Biochemist: The target is a DUF4937 domain-containing protein from Lentzea, possibly just one domain of it: MLIKWVRCEVTDPAAFDRGQRGWGALAGLPGFLGQRGGWGEQGIAHVVAFWRSADDHAAFLAGPHDALAAAQRGTYGEIEVRLFEGDPALVASDLRCVTGEVVALEPSWTVPPAV

The starting antibody Fv, numbered sequentially along each chain, is: VH: EVQLQQSGPELEKPGASVKISCMASGYTFEDYEINWVKQSNGKSLEWIGNINANIVKTRYNQKFKDKATLTVDKSSSTAYMQLKSLTSEDSAVYYCARSHPGDDPGQPFDYWGQGTSVTVSS VL: DIVMTQSPATLSVTPGDRVSLSCRASQSISSYIHWYQQKSHESPRLLIKYNKPVDIPSRFSGSGSGSDFTLSINSVEPEDVGVYYCQNAYSDVPTFGSGTKLEIK

This is the structural model for those sequences.
Amino acid sequence: MLIKWVRCEVTDPAAFDRGQRGWGALAGLPGFLGQRGGWGEQGIAHVVAFWRSADDHAAFLAGPHDALAAAQRGTYGEIEVRLFEGDPALVASDLRCVTGEVVALEPSWTVPPAV
Amino acid sequence: EVQLQQSGPELEKPGASVKISCMASGYTFEDYEINWVKQSNGKSLEWIGNINANIVKTRYNQKFKDKATLTVDKSSSTAYMQLKSLTSEDSAVYYCARSHPGDDPGQPFDYWGQGTSVTVSS
Amino acid sequence: DIVMTQSPATLSVTPGDRVSLSCRASQSISSYIHWYQQKSHESPRLLIKYNKPVDIPSRFSGSGSGSDFTLSINSVEPEDVGVYYCQNAYSDVPTFGSGTKLEIK
Repeated sequence: MLIKWVRCEVTDPAAFDRGQRGWGALAGLPGFLGQRGGWGEQGIAHVVAFWRSADDHAAFLAGPHDALAAAQRGTYGEIEVRLFEGDPALVASDLRCVTGEVVALEPSWTVPPAV
Repeated sequence: EVQLQQSGPELEKPGASVKISCMASGYTFEDYEINWVKQSNGKSLEWIGNINANIVKTRYNQKFKDKATLTVDKSSSTAYMQLKSLTSEDSAVYYCARSHPGDDPGQPFDYWGQGTSVTVSS
Repeated sequence: DIVMTQSPATLSVTPGDRVSLSCRASQSISSYIHWYQQKSHESPRLLIKYNKPVDIPSRFSGSGSGSDFTLSINSVEPEDVGVYYCQNAYSDVPTFGSGTKLEIK
């Protein structure tokens, strides 16, 4: 299973938060297994998404990703993306094992998997 | 109507430098990255590097790190690539190409400039 | 760097033929692959990203996952003449195949 970690150095926290609330369209996509995120230290935002496979994630990149990502452009400076093979069940709610720091979760950034 | 308009052909001598421009229009320049690609012998494509037009951060293919310098001018929506210490092996067509910034690995190059021919004579 | 190997180097066809262009990666890249078309005296054009077409005729399709990939054209048209490149989209350093030239007999 695929774990996707996005790390943003946020320059406009309110605008970043508003854009991040818009990722609900992930629900129902083939192979989407959930997304959580929140604030780390020093204005860093973390978003961790879970996918059944890299192929399902690639299909998302080919489809709705760019429109969703556009809502947050200009709210951060640097963005880093990393992909891992791993078991989402082993990822604690504070996301520390993925991000390297405790993440203060934002419930409104959570996107559950489809039923 | 996204367009990337590149500067014209260059004919240079060995040891010279050249600076190629890529002027963007039809989109918000700072929302994307500009990549540079070398096409040798009308066929081989090699990625040189890219520049994030917002934070002005560069990444280079290790092969080109000491050859190319990438810059931007936000006020004119223009990216530049300077090639230094030219040799005959630098003779190629050079393209600029747009991609989404820092989103997942290996973003596609969705729009390309028309190319700039560089010829280094001996 | 991930090496992308394309075959054949040149493919000569008759209009209406179904053709397949092969691209092999030196390691698994999942479905993180793009395809470009370059017509004579033109710049490359993005055709397929992550195996899905980008505003192109439905006769073009991308397939494969892991290390073996195919660009298919189910009925070649004369305007499809050109060189087709696959691109690794898995790693931080994009790498391209050497291209397959499609030409009409």

Structural biologist: All the structures and binding changes here are computational predictions, and none is confirmed by measurement.

Biochemist: The first mutant is heavy G102T/D104E with light S31A. In CDR-H3, G102 grazes target I79 and V81, while D104 forms a salt bridge with target K4 and rests against L61. In CDR-L1, S31 hydrogen-bonds to target D55. How should it rank against the parent sequence?

Structural biologist: About level in predicted binding, so the parent stays. T102 only brushes I79, E104 trades its contacts for target V81, and A31 keeps just the backbone bond to D55. Heavy D103 gains a hydrogen bond to target H65, so gains and losses may cancel.

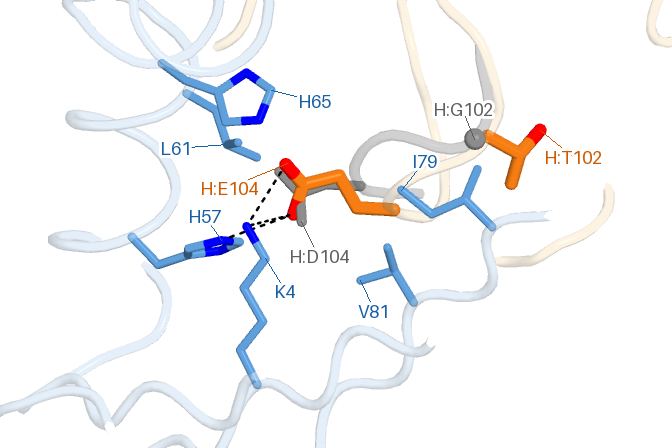
Heavy D104E and G102T with target K4, L61, I79 and V81, with old side chains gray, new ones orange and target residues blue. These views use one predicted model apiece and draw its polar contacts as dashes; only those that persist from model to model count as bonds in the text.

Biochemist: Next is heavy I55Y with light S31K/Y32G. I55, in CDR-H2, lies against target G77 and E78, and S31 bonds to target D55. Light Y32 contacts target A54, H57, A58, L61 and L83, hydrogen-bonding to H57. Is predicted binding up, down or flat?

Structural biologist: Down, by a lot, and no reliable pose emerges. Glycine leaves nothing to cover the tyrosine's broad patch, a plausible cause, though the other substitutions may contribute.

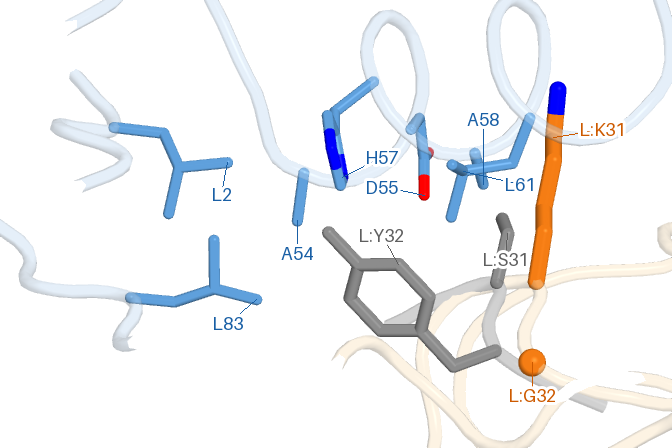
Light Y32G and S31K with target A54, D55, H57, A58, L61 and L83.

Biochemist: Light Y50, in CDR-L2, sits against helical A58, L61 and A62 of the target. True or false: Y50I is predicted to favor binding.

Structural biologist: False; it is predicted to disfavor binding strongly. Isoleucine reaches the same residues, light K49 gains a bond to the target L61 backbone, and heavy K57 loses its packing against target E78. That hardly explains so large a drop. Perhaps a flat ring fits this helix better than a short, branched side chain.

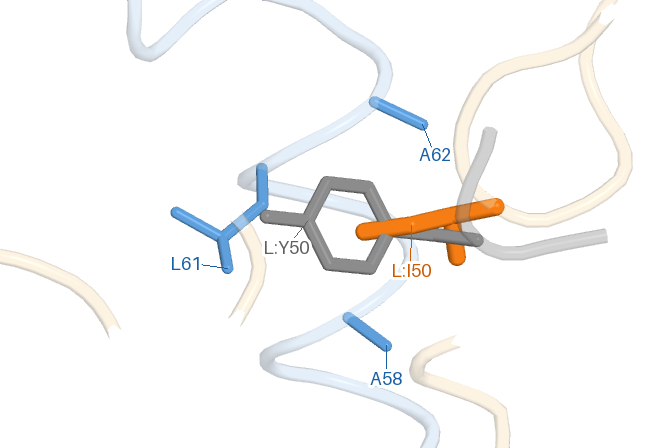
Light Y50I with target A58, L61 and A62.

Biochemist: Where does heavy D103L with light Y32R/Y50H rank? D103 lightly touches target H65, A69, Y76, I79 and V81, and both tyrosines lie on the target's helical surface.

Structural biologist: Far below the parent in predicted binding, with no trustworthy complex to inspect. More polar side chains probably suit the tyrosines' largely nonpolar patch poorly, but I cannot separate that from D103L.

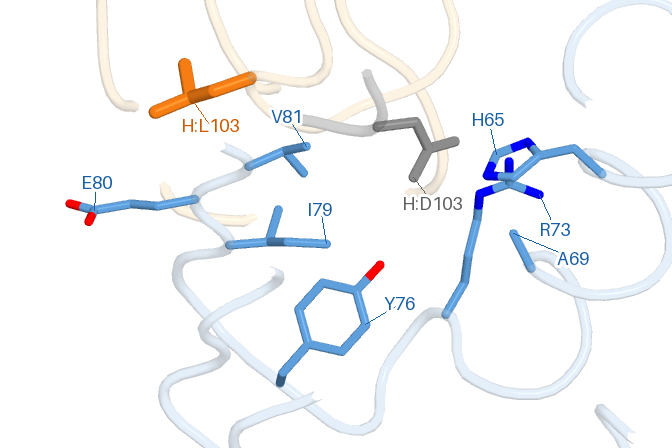
Heavy D103L, laid onto the parent's pose, with target H65, A69, Y76, I79 and V81.

Biochemist: Now heavy K57P/D104E with light Y32T. K57 forms a salt bridge with target E78, D104 pairs with target K4, and Y32 spans the patch around target H57. Which way does the prediction move?

Structural biologist: Sharply down, and the binder cannot be placed with confidence. D104E appeared in a neutral mutant, so suspicion falls more on losing the lysine's charge, the tyrosine's ring, or both.

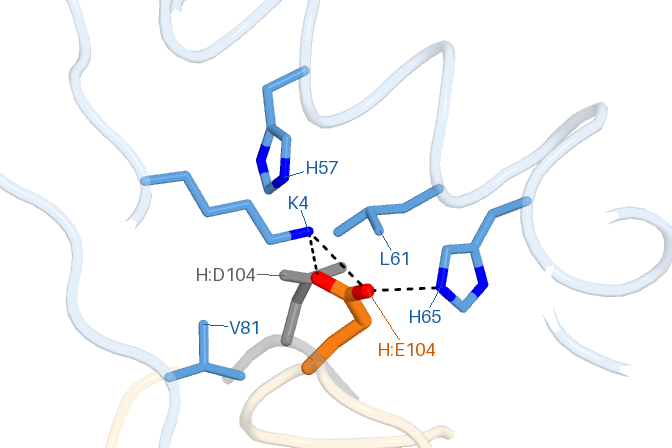
Heavy D104E with target K4, L61, H65 and V81.

Biochemist: Take light Y32L alone, replacing the ring that reaches from target A54 to L83. True or false: it should favor binding.

Structural biologist: False; predicted binding is weaker. Leucine retains only target A58, and the hydrogen bond to target H57 is gone. Being hydrophobic seems insufficient without tyrosine's reach and hydroxyl.

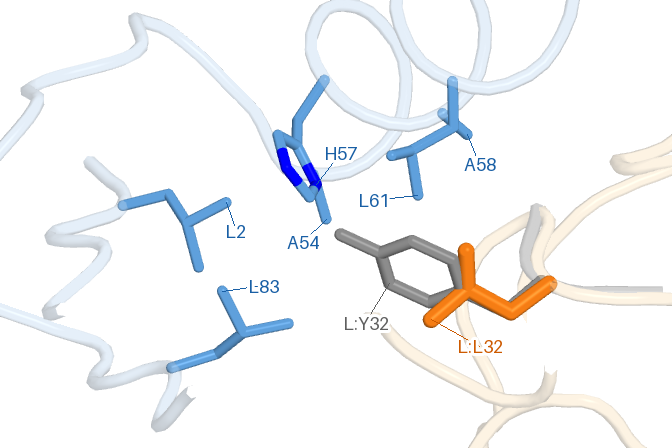
Light Y32L with target A54, H57, A58, L61 and L83.

Biochemist: How should heavy I55Q with light S30P/Y50R rank? I55 contacts target G77 and E78, S30 skims target A54 and D55, and Y50 covers target A58, L61 and A62.

Structural biologist: Far below the parent in the prediction, without a dependable pose. Arginine puts a charge against nonpolar residues, glutamine makes another contact more polar, and proline constrains CDR-L1. Any of them could be responsible.

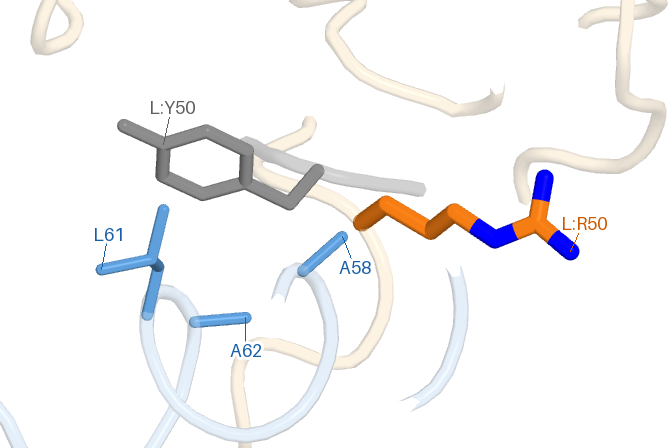
Light Y50R, laid onto the parent's pose, with target A58, L61 and A62.

Biochemist: Heavy K57H by itself changes the lysine paired with target E78. Up, down or flat?

Structural biologist: Predicted binding goes down. The histidine makes no lasting target contact, and light Y32 loses its packing against target H57. Shorter and mostly uncharged, histidine is probably a poor partner for that glutamate.

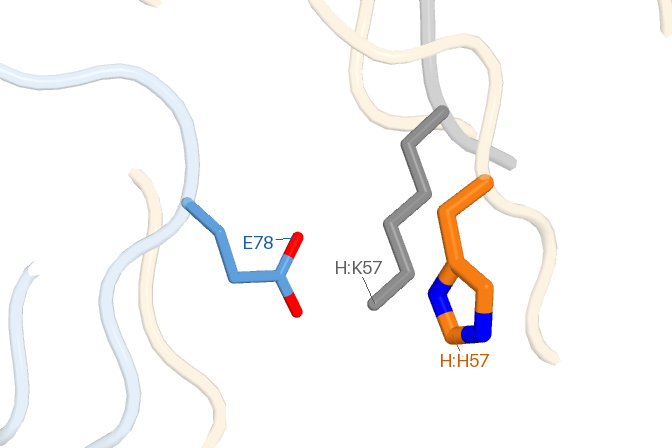
Heavy K57H with target E78.

Biochemist: Consider heavy G102D/Q107R with light Y90I. G102 grazes target I79 and V81, while Q107 and Y90 have no consistent target contact. True or false: the model favors this mutant.

Structural biologist: True; predicted binding improves, and this becomes the parent sequence. D102 forms a salt bridge with target R73, rests against H65 and bonds to it through the backbone. It also sits near the like-charged target D66, which heavy H100 lets go of. R107 and I90 make no regular contact, so D102 is the likeliest contributor, though it is not isolated.

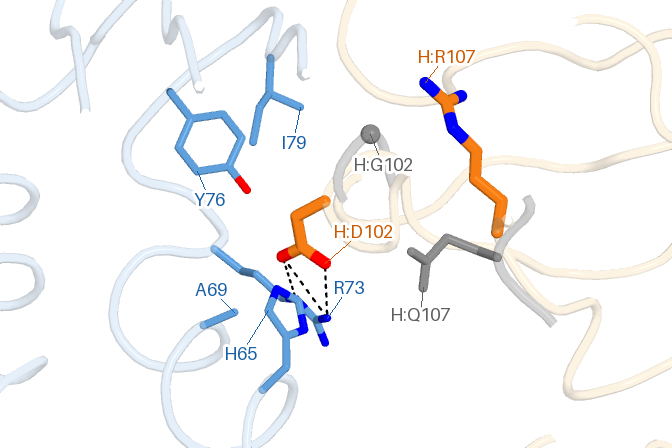
Heavy G102D and Q107R with target H65, A69, R73, Y76 and I79.

Biochemist: How does heavy N54D/D102E with light S31G compare? N54 bonds to the target Y76 backbone, D102 engages target H65 and R73, and S31 bonds to target D55.

Structural biologist: It ranks below the parent in predicted binding. E102 keeps the R73 salt bridge but moves from H65 to target Y76 and I79. D54 only brushes Y76, and G31 keeps just the backbone bond. The lost hydrogen bonds may outweigh the new contacts.

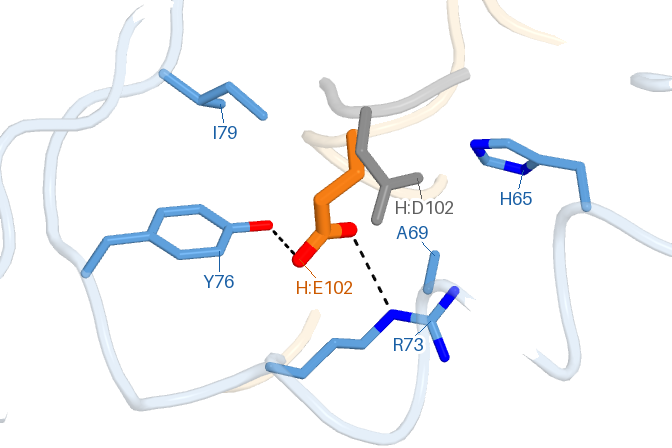
Heavy D102E with target H65, R73, Y76 and I79.

Biochemist: Heavy P101 rests against I79 in a target strand. Is the prediction for P101L up, down or flat?

Structural biologist: Flat, so the parent stays. Leucine only skims target Y76 and I79, while heavy K57 and light Y32 regain packing against target E78 and H57, respectively. Proline appears dispensable here.

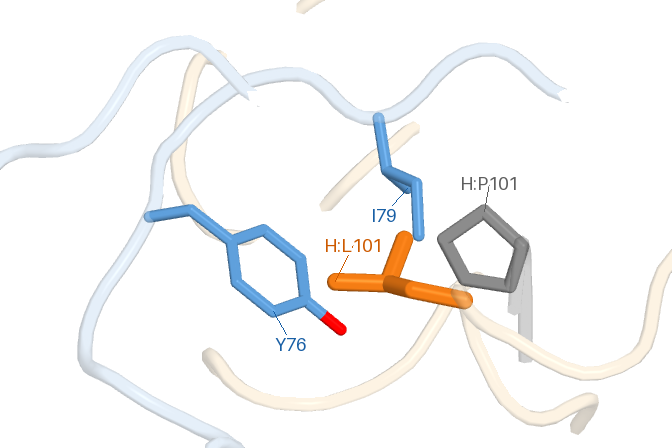
Heavy P101L with target Y76 and I79.

Biochemist: Then heavy P101H with light S31N/Y50F, at the positions touching target I79, D55 and the A58, L61, A62 patch, respectively. True or false: this should favor binding.

Structural biologist: False; it is expected to disfavor binding. F50 keeps the tyrosine's contacts, N31 keeps only the backbone bond, and H101 grazes target Y76 and I79. Heavy D104 regains target K4, but D102 loses its bond to target H65. No single cause stands out, and a ring at light 50 does not guarantee a good result.

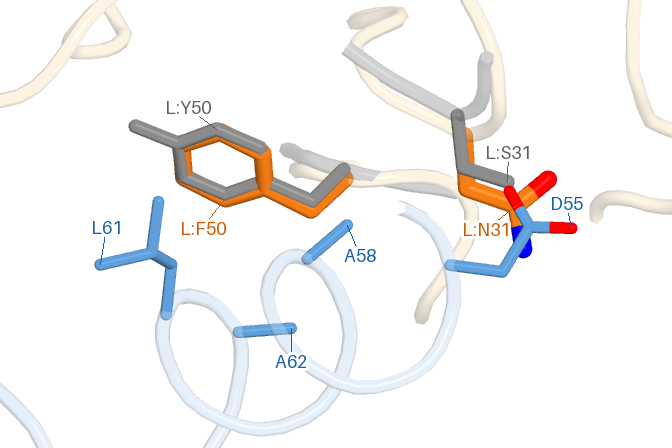
Light Y50F and S31N with target D55, A58, L61 and A62.

Biochemist: Where would heavy A53P/D102N with light I90Y rank? Of the old residues, only D102 holds the target, at H65 and R73.

Structural biologist: Below the parent, by prediction. N102 merely brushes target I79, and P53 and Y90 make no persistent contact. Heavy R107 gains a salt bridge with target D66, but heavy N54 loses its bond to target Y76. This fits a role for the charge at 102, although the other substitutions could matter too.

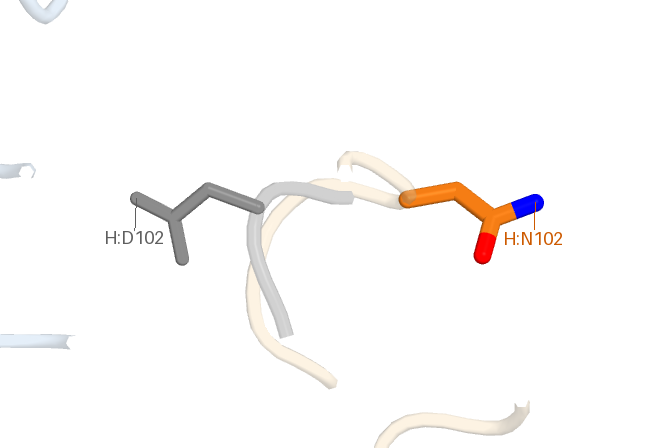
Heavy D102N, with the old binder laid onto the new pose and no target residue close enough to draw.

Biochemist: Next is heavy P101L/D104T with light V93T. P101 contacts target I79, D104 now lies against target V81, and V93 has no stable contact. Up, down or flat?

Structural biologist: Up in predicted binding, making this the parent sequence. L101 contacts I79 and forms a backbone hydrogen bond with target Y76, and T104 settles against target L61 and H65. Heavy D103 gains a salt bridge and a backbone bond with target K4, and heavy N52 bonds to the target G77 backbone. P101L alone was neutral, so the gain probably needs another substitution. A small, uncharged residue at 104 may let the loop seat better.

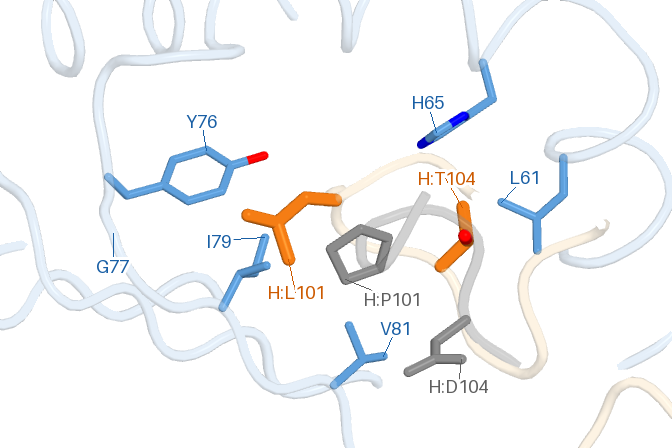
Heavy D104T and P101L with target L61, H65, Y76 and I79.

Biochemist: Heavy H100 lies against target R73 and hydrogen-bonds to it. True or false: H100P is predicted to favor binding.

Structural biologist: True, and it is carried forward as the parent. Proline hardly reaches R73, and heavy N54 trades its bond to target Y76 for packing against G77. Heavy N52 gains a bond to target E78, and heavy D103 reaches target W23. The benefit is probably indirect, with proline holding CDR-H3 in a useful shape.

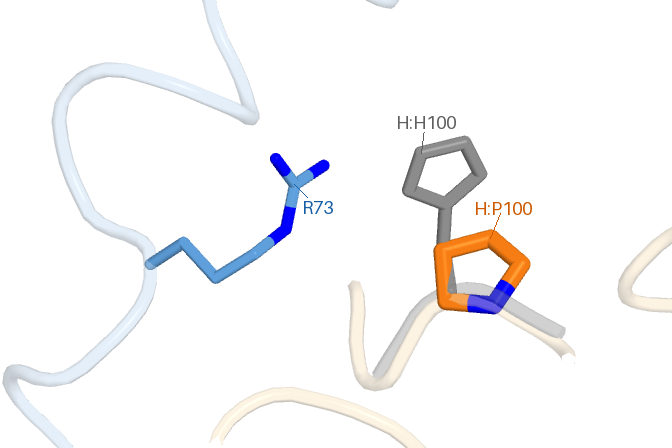
Heavy H100P with target R73.

Biochemist: Heavy Y32, in CDR-H1, also lies against target R73. How should heavy Y32M rank?

Structural biologist: About level in predicted binding, so the parent stays. Methionine keeps the contact, which suggests that it needs no aromatic ring.

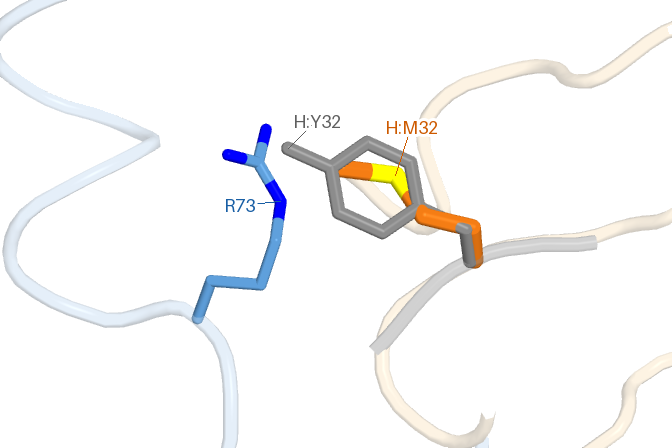
Heavy Y32M with target R73.

Biochemist: Which design comes out best overall?

Structural biologist: The one carrying heavy H100P/P101L/G102D/D104T/Q107R and light Y90I/V93T. It has a confidently modelled interface and is predicted to bind far better than the start. Its sequence is: VH: EVQLQQSGPELEKPGASVKISCMASGYTFEDYEINWVKQSNGKSLEWIGNINANIVKTRYNQKFKDKATLTVDKSSSTAYMQLKSLTSEDSAVYYCARSPLDDTPGRPFDYWGQGTSVTVSS VL: DIVMTQSPATLSVTPGDRVSLSCRASQSISSYIHWYQQKSHESPRLLIKYNKPVDIPSRFSGSGSGSDFTLSINSVEPEDVGVYYCQNAISDTPTFGSGTKLEIK

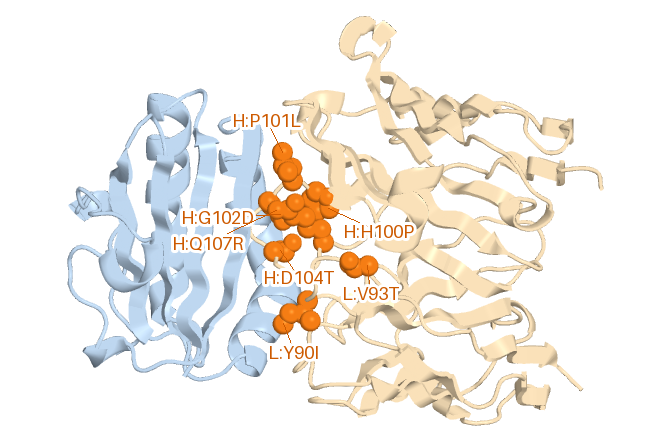
The whole final complex, with the target pale blue, the binder pale orange and side chains that differ from the start as orange spheres.

Biochemist: What does this target want from a binder?

Structural biologist: The predictions favor tyrosines at light 32 and 50, covering the helical surface around target A58, L61 and A62. Around them, heavy K57 pairs with target E78, light K49 with target D66, and light S31 bonds to target D55, though K49 was never varied and S31 never alone.

In CDR-H3, they favor proline at 100, alongside leucine at 101 against target Y76 and I79, aspartate at 103 reaching target K4, and threonine at 104 against target L61 and H65. Aspartate at 102 is less certain: it arrives with an improvement, but its R73 salt bridge is absent from the final model and it remains near target D66.

The predictions argue against swapping either of those light-chain tyrosines for a smaller aliphatic residue or giving up the lysine at heavy 57, and every mutant placing arginine at one of those tyrosines also fares badly.